Side-chain changes in a minibinder against a deacylase

The target was a deacylase from Desulfovibrionaceae, possibly a single domain of it: MTDMFNEAPALRILHAAGMEAAGLKYAYEEHGGTRDAAEKLGVDEHLVVKSLVFDNGLEGEERLAVMALIHGDERVSMHKLERLSGIRRLLPSSPDTAFALTGYMPGGICPFGLKTPLPVFVQETLLELPILYINAGVRGMVAALHPSALSLISPIPGDLSGQQRRRTF

The starting binder had this sequence: MKNKIKKDPEFLKLREKIKEKLKEGFSDIDIVVDENGKIYVFLVSSDGRLIELVFDKPLPKEEFEELKEAIKEVKKEIEEEKKQ

Here is the predicted structure of the unmutated complex.
């Protein structure tokens, strides 16, 4: 496969908007998560972004869902996310629900080009980093970008983290 | 085996390009390897510009880490020169 066609969705969208981003492939491992991706790419997991979908457990028109972007080595605090979003009883979405909402397979979920428009909340400390590695919409590929490129999706910054990165101790 | 990377002709080419870009206002560097072993060096400016340079030689894991350290030293060297 050449880099001249079939660009991953995030790269296609970012480049069409005039944003700089570079695609990087790694050997995807099911259930490897951002830790595995970071190890294979040789980067700090703190720079790798998790794109996580949460919903209120309801079906149909009553379903409310959001996306959270957070450092790979951190977890989302459900209480903080509920406060920021104003949505009660948020739970991690099932893989099937996340796919139905985003159009992306697990391991490739990204915030660009979502099938269903969702509010996107971003852990504010991500915006302080010089570079991010975010899933590009295809398993085994990340987009390298400066956090300013996230402006394309109008994310809502805030404190979402349920635990501090261990190096800060 | 110590410091073989610093004498590698490919590193010497990369070093000169990094120095050039750091003097042009790129302030941050990160180094990444893809699934084929291709090594990318990203230089990032505070205004969001991203430049990709390539180390055109695959490296074993230990030498990849040595490359990362050698690049950190180049960054430090240029930062010291800017203070003059």
């Amino acid at each position: 496969m050449t880099d001249m066609f079939n660009e991953a969705p995030a790269l296609r969208i970012l480049h069409a908007a005039g944003m700089e981003a570079a695609g990087l492939k790694y050997a995807y491992e099911e259930h490897g998560g951002t830790r595995d991706a970071a190890e294979k790419l040789g980067v700090d997991e703190h720079l790798v972004v998790k794109s996580l979908v949460f919903d209120n457990g309801l079906e149909g028109e009553e379903r409310l869902a959001v996306m959270a972007l957070i450092h790979g080595d951190e977890r989302v605090s459900m209480h903080k996310l509920e406060r920021l979003s104003g949505i009660r009883r948020l739970l991690p979405s099932s893989p099937d629900t996340a796919f139905a909402l985003t159009g992306y397979m697990p391991g490739g979920i990204c915030p660009f080009g979502l099938k269903t428009p969702l509010p996107v909340f971003v852990q504010e400390t991500l915006l302080e980093l010089p570079i991010l590695y975010i899933n590009a919409g295809v398993r085994g590929m990340v987009a390298a970008l400066h956090p300013s490129a996230l402006s394309l999706i109008s994310p809502i910054p805030g404190d979402l983290s349920g635990q501090q990165r261990r190096r800060t101790f | 085996m110590k410091n073989k990377i610093k004498k590698d002709p490919e590193f010497l080419k990369l070093r000169e390009k990094i120095k050039e870009k750091l003097k042009e206002g790129f302030s941050d560097i990160d180094i990444v390897v893809d699934e084929n072993g291709k090594i990318y060096v990203f230089l990032v400016s505070s205004d969001g510009r991203l430049i990709e340079l390539v180390f055109d030689k695959p490296l074993p894991k230990e030498e990849f880490e040595e490359l990362k350290e050698a690049i950190k030293e180049v960054k430090k060297e240029i930062e010291e020169e800017k203070k003059q």

All structures and outcomes were computed rather than measured, with each effect judged by comparing the scores of predicted interfaces.

The first binder mutant, Asp28→Leu, scored far below the starting design, which served as the baseline. Asp28, in the first strand, had rested against target Pro130. Leucine might seem a natural partner for a proline ring, but the mutant could not be placed reliably on the target, so aspartate may have supplied more than packing.

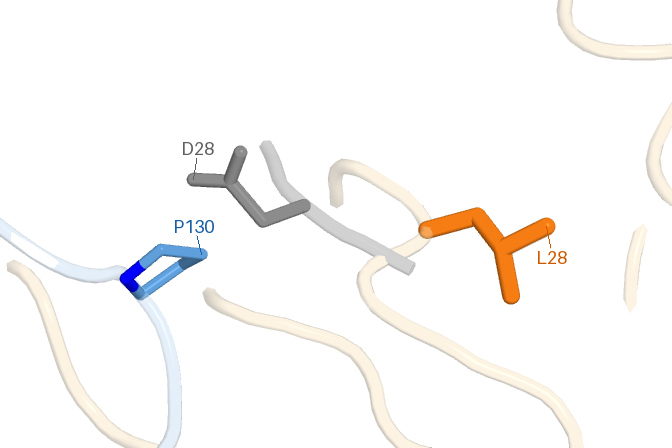
Asp28→Leu beside target Pro130, with the old side chain gray, the new one orange and the target blue. Throughout, dashed lines are the polar contacts of just the one model drawn; the text goes by what most predictions agree on, which may be fewer bonds.

With Asp30→Ile, computed binding went down. This first-strand aspartate had touched target Ile131 and Tyr133 and formed a hydrogen bond to the tyrosine. An isoleucine side chain cannot make that bond, which may explain why no dependable complex emerged.

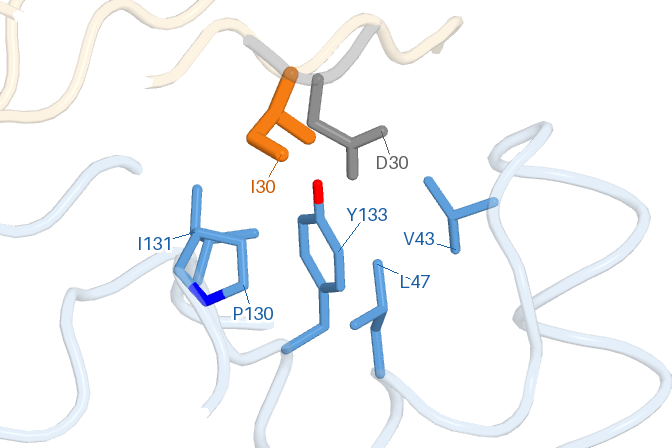
Asp30→Ile with target Pro130, Ile131 and Tyr133.

Val32→Ile + Glu35→Gln + Glu52→Thr was predicted to be very damaging, and its position on the target was uncertain. In the baseline, first-strand Val32 sat among target Leu24, Leu41, Val43 and Tyr133, loop residue Glu35 lay against target Lys25 and Tyr26, and third-strand Glu52 grazed target Ala22. Isoleucine may have crowded the hydrophobic cluster, but the three effects could not be separated.

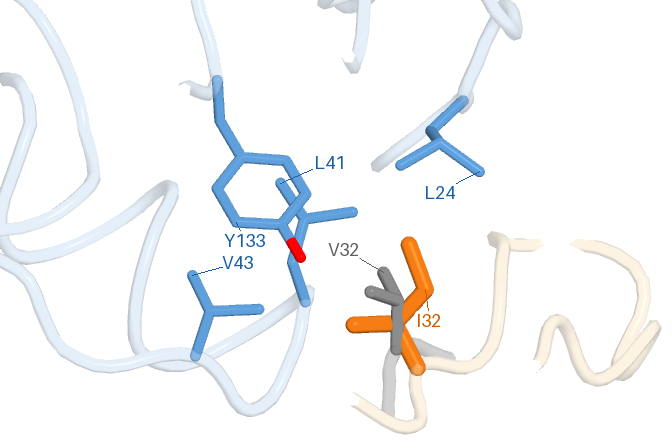
Val32→Ile among target Leu24, Leu41, Val43 and Tyr133.

Asp28→Glu + Glu35→Asp + Arg49→Met was far inferior by the score. It lengthened the acid beside target Pro130, shortened the one whose backbone bonded to that of target Lys25, and removed a third-strand positive charge near target Glu20. Both acids kept their charge, yet the model found no convincing arrangement.

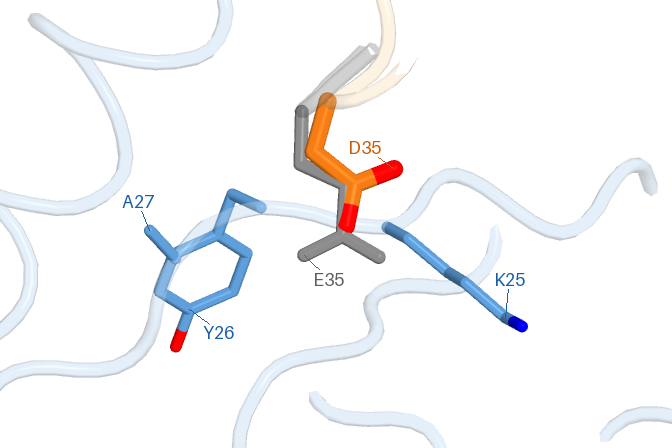
Glu35→Asp beside target Lys25, Tyr26 and Ala27.

Computed binding fell steeply with Asp34→Glu + Phe42→Val + Leu50→Gln. Binder Asp34 had only brushed target Lys25, whereas second-strand Phe42 had covered target Ala22, Leu24, Ile131 and Ala144. Third-strand Leu50 had touched target Ala21 and bonded through its backbone to target Glu20. Loss of nonpolar surface was a plausible cause, though the mutant complex was too uncertain to confirm it.

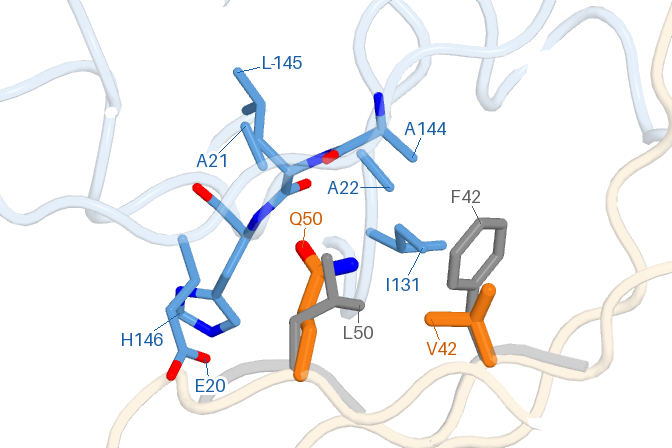
Leu50→Gln + Phe42→Val overlaid on the baseline complex, near target Ala21, Ala22, Ile131 and Ala144.

Val33→Ile scored above the baseline and was carried forward. Both residues, in the first strand, lay against target Leu41 and shared a backbone hydrogen bond with it. The contacts therefore did not explain the gain, although the extra carbon may have improved the fit while keeping the β-branched shape that suits a strand.

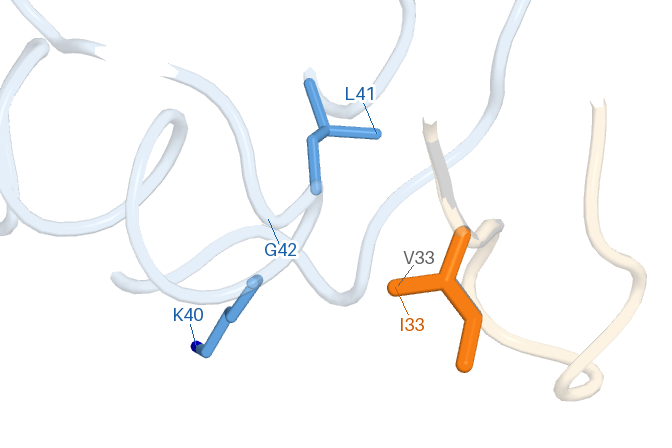
Val33→Ile beside target Lys40, Leu41 and Gly42.

Added to that design, Ile31→Val + Phe42→Ile + Glu65→Lys was predicted to be advantageous, and all three changes entered the baseline. Binder position 31 remained at the fringe of target Leu41, Gly42 and Val43, and position 65, in the second helix, had no lasting target contact before or after. Ile42 met the target much more lightly than phenylalanine had.

Elsewhere, binder Leu50 gained contact with target Ala144 and Leu145, and binder Glu52 settled against target Ala22, while binder Asp30 lost contact with target Ile131. A smaller residue at 42 may have let the third strand approach, but no mutant tested that change alone.

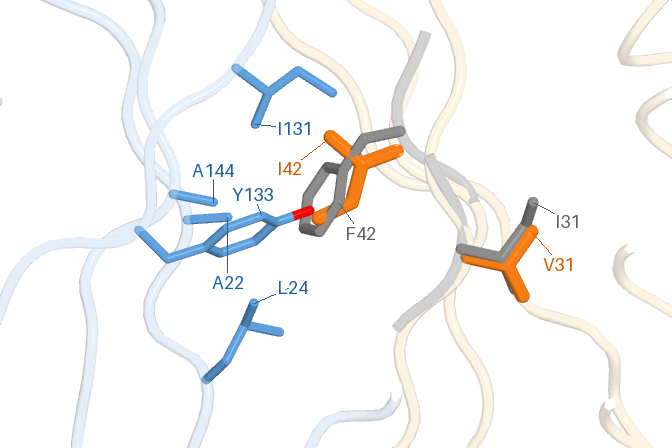
Phe42→Ile + Ile31→Val with target Ala22, Leu24, Ile131, Tyr133 and Ala144.

Phe64→Thr scored far below this new baseline. The phenylalanine had reached from the second helix to target Gly42, where the lack of a side chain lets a ring approach the backbone. Threonine made no lasting contact, and binder Ile33 also lost its packing against target Leu41, suggesting that the ring supported the neighbouring interface too.

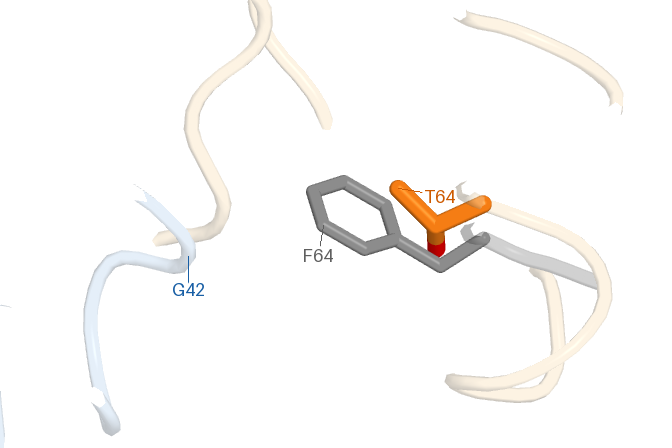
Phe64→Thr near target Gly42.

Arg49→Tyr sent computed binding sharply down and left the binder without a reliable placement. The arginine had made only marginal contact with target Glu20, too little to explain so large an effect. Longer-range attraction between their opposite charges may have mattered, or the ring may have been hard to accommodate.

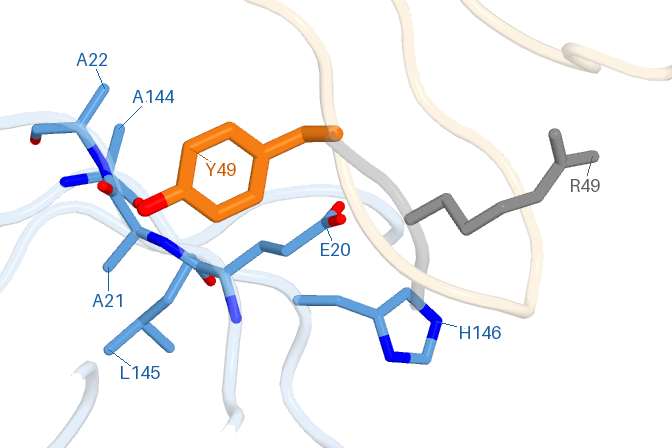
Arg49→Tyr overlaid on the baseline complex, near target Glu20, Ala21 and His146.

By the score, Asp28→Val was much inferior. Valine lost the contact with target Pro130, while binder Ile29 now met target Pro130 and Ile131, and binder Asp30 pressed against target Tyr133. Binder Val32, Val44 and Leu50 lost their respective contacts with target Leu41, Ile131 and Ala144. The sheet appeared to have shifted, and together with the leucine result this suggested that position 28 was ill suited to an aliphatic side chain.

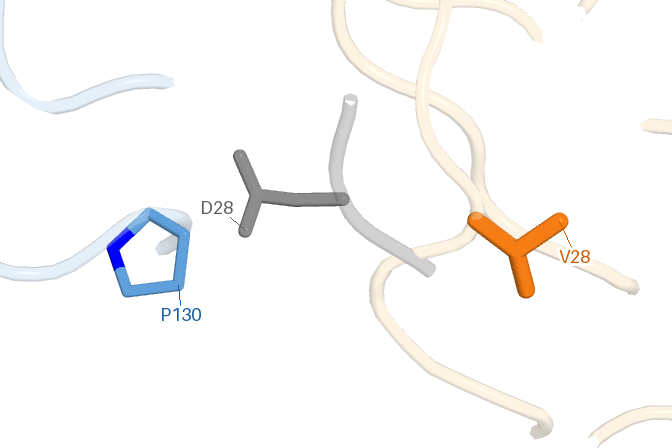
Asp28→Val beside target Pro130.

Ile33→Trp + Asp34→Glu + Leu50→Ile was predicted to be highly damaging, with no trustworthy complex to inspect. Tryptophan may have been too bulky beside target Leu41, or isoleucine's different branching may have fitted poorly against target Ala144 and Leu145. A contribution from the longer acid near target Lys25 could not be excluded.

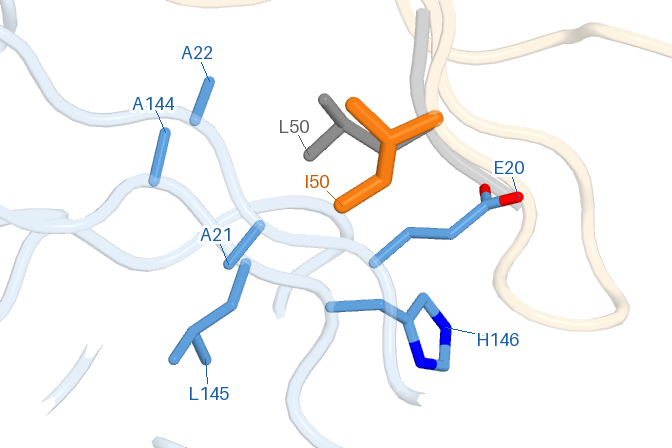
Leu50→Ile overlaid on the baseline complex, near target Glu20, Ala144 and Leu145.

Asp28→Pro + Arg49→Ala + Lys61→Leu scored far below the baseline and could not be positioned with confidence. Proline lacks a backbone NH and may have distorted the strand beside target Pro130. The other changes removed positive charges that had lightly touched target Glu20 and, from the second helix, target Glu39. Any of these could have contributed.

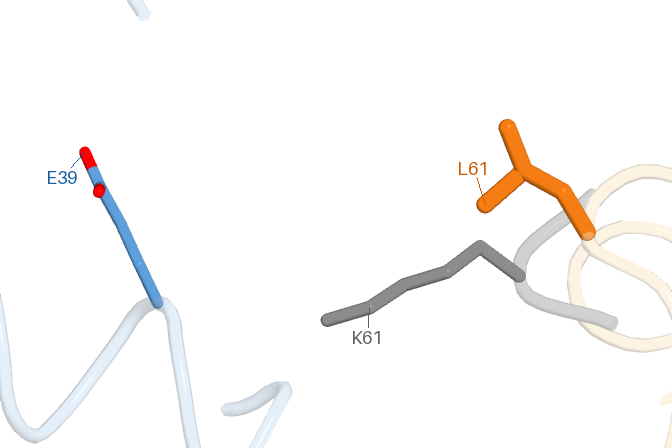
Lys61→Leu overlaid on the baseline complex, near target Glu39.

Computed binding dropped heavily for Val32→Thr + Val44→Glu + Arg49→Leu, and the binding mode became uncertain. Threonine brought a hydroxyl to the position facing target Leu24, Leu41, Val43 and Tyr133, and glutamate put a charge where second-strand Val44 had met target Ile131 and His146. Burying unpaired polar groups is costly and offered one explanation, alongside the loss of binder Arg49.

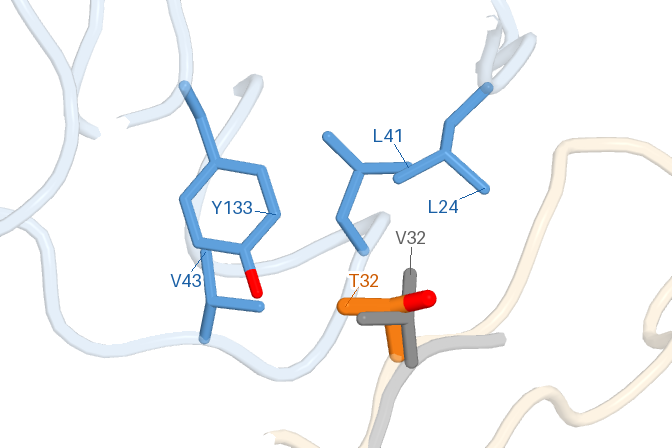
Val32→Thr overlaid on the baseline complex, among target Leu24, Leu41, Val43 and Tyr133.

The single change Lys68→Asp was predicted to be severely damaging. From the second helix, lysine had formed a hydrogen bond to the backbone of target Gly42. Aspartate is shorter and cannot donate such a bond to a carbonyl, a likely reason that no well-defined complex was found.

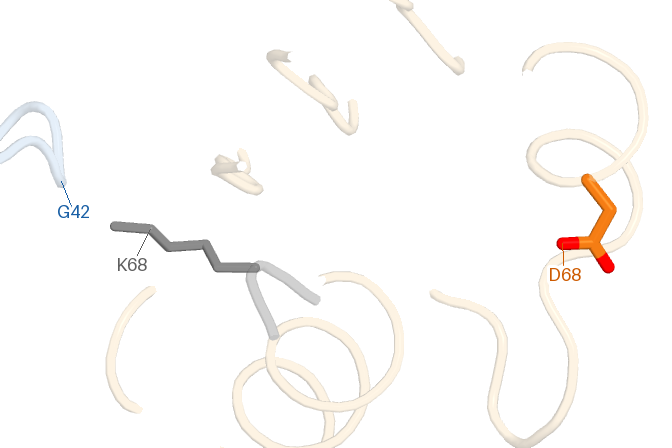
Lys68→Asp overlaid on the baseline complex, near target Gly42.

Val32→Ile + Ser46→Thr + Leu50→Lys proved far inferior by the score, and its contacts could not be assigned. It enlarged the residue in the target's hydrophobic cluster, altered a loop residue that had skimmed target His146, and placed a charge opposite target Ala144 and Leu145. Both mutants containing Ile32 fared poorly, but neither isolated it.

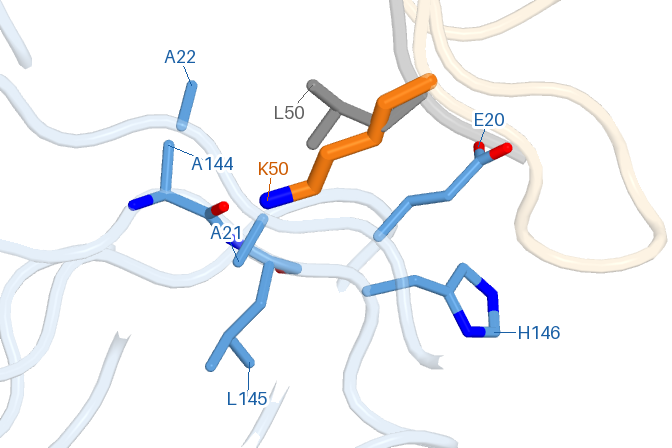
Leu50→Lys overlaid on the baseline complex, near target Glu20, Ala144 and Leu145.

The best design carried Ile31→Val + Val33→Ile + Phe42→Ile + Glu65→Lys. It scored far above the start, and its interface was predicted with confidence.

Its sequence was: MKNKIKKDPEFLKLREKIKEKLKEGFSDIDVVIDENGKIYVILVSSDGRLIELVFDKPLPKEEFKELKEAIKEVKKEIEEEKKQ

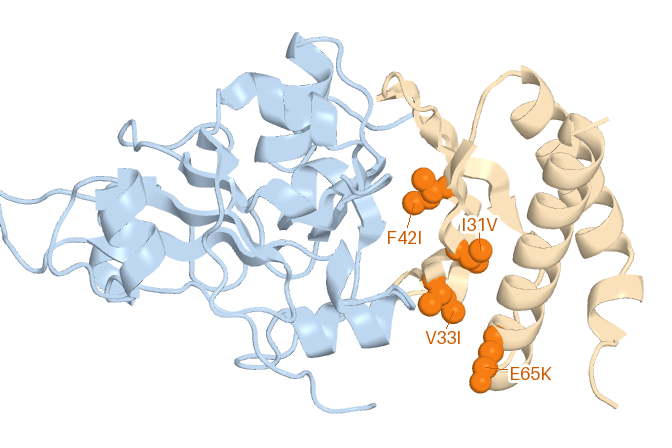
The final complex, with the target pale blue, the binder pale orange and the changed side chains as orange spheres.

Overall, the predictions favored a binder sheet that presented compact hydrophobic side chains: Val32 to target Leu24, Leu41, Val43 and Tyr133, Ile33 to target Leu41, Val44 to target Ile131 and His146, and Leu50 to target Ala144 and Leu145. Binder Tyr40 and Glu52 added contacts with target Leu24 and Ala22, respectively, and the backbone at binder positions 33, 35 and 50 supplied hydrogen bonds. Isoleucine was preferred to valine at 33, whereas Val31, Ile42 and Lys65 were supported only as a set.

Around this core, single changes argued for keeping Asp28 beside target Pro130, Asp30 bonded to target Tyr133, Arg49 near target Glu20, and both the ring of Phe64 and the long hydrogen-bond donor Lys68 at target Gly42. The predictions disfavored aliphatic replacements for those aspartates, tyrosine at 49, a small polar residue at 64 and an acid at 68. Less certainly, since the evidence came from combined changes, they also disfavored polar groups at 32, 44 and 50, extra bulk at 32 and a large aromatic ring at 33.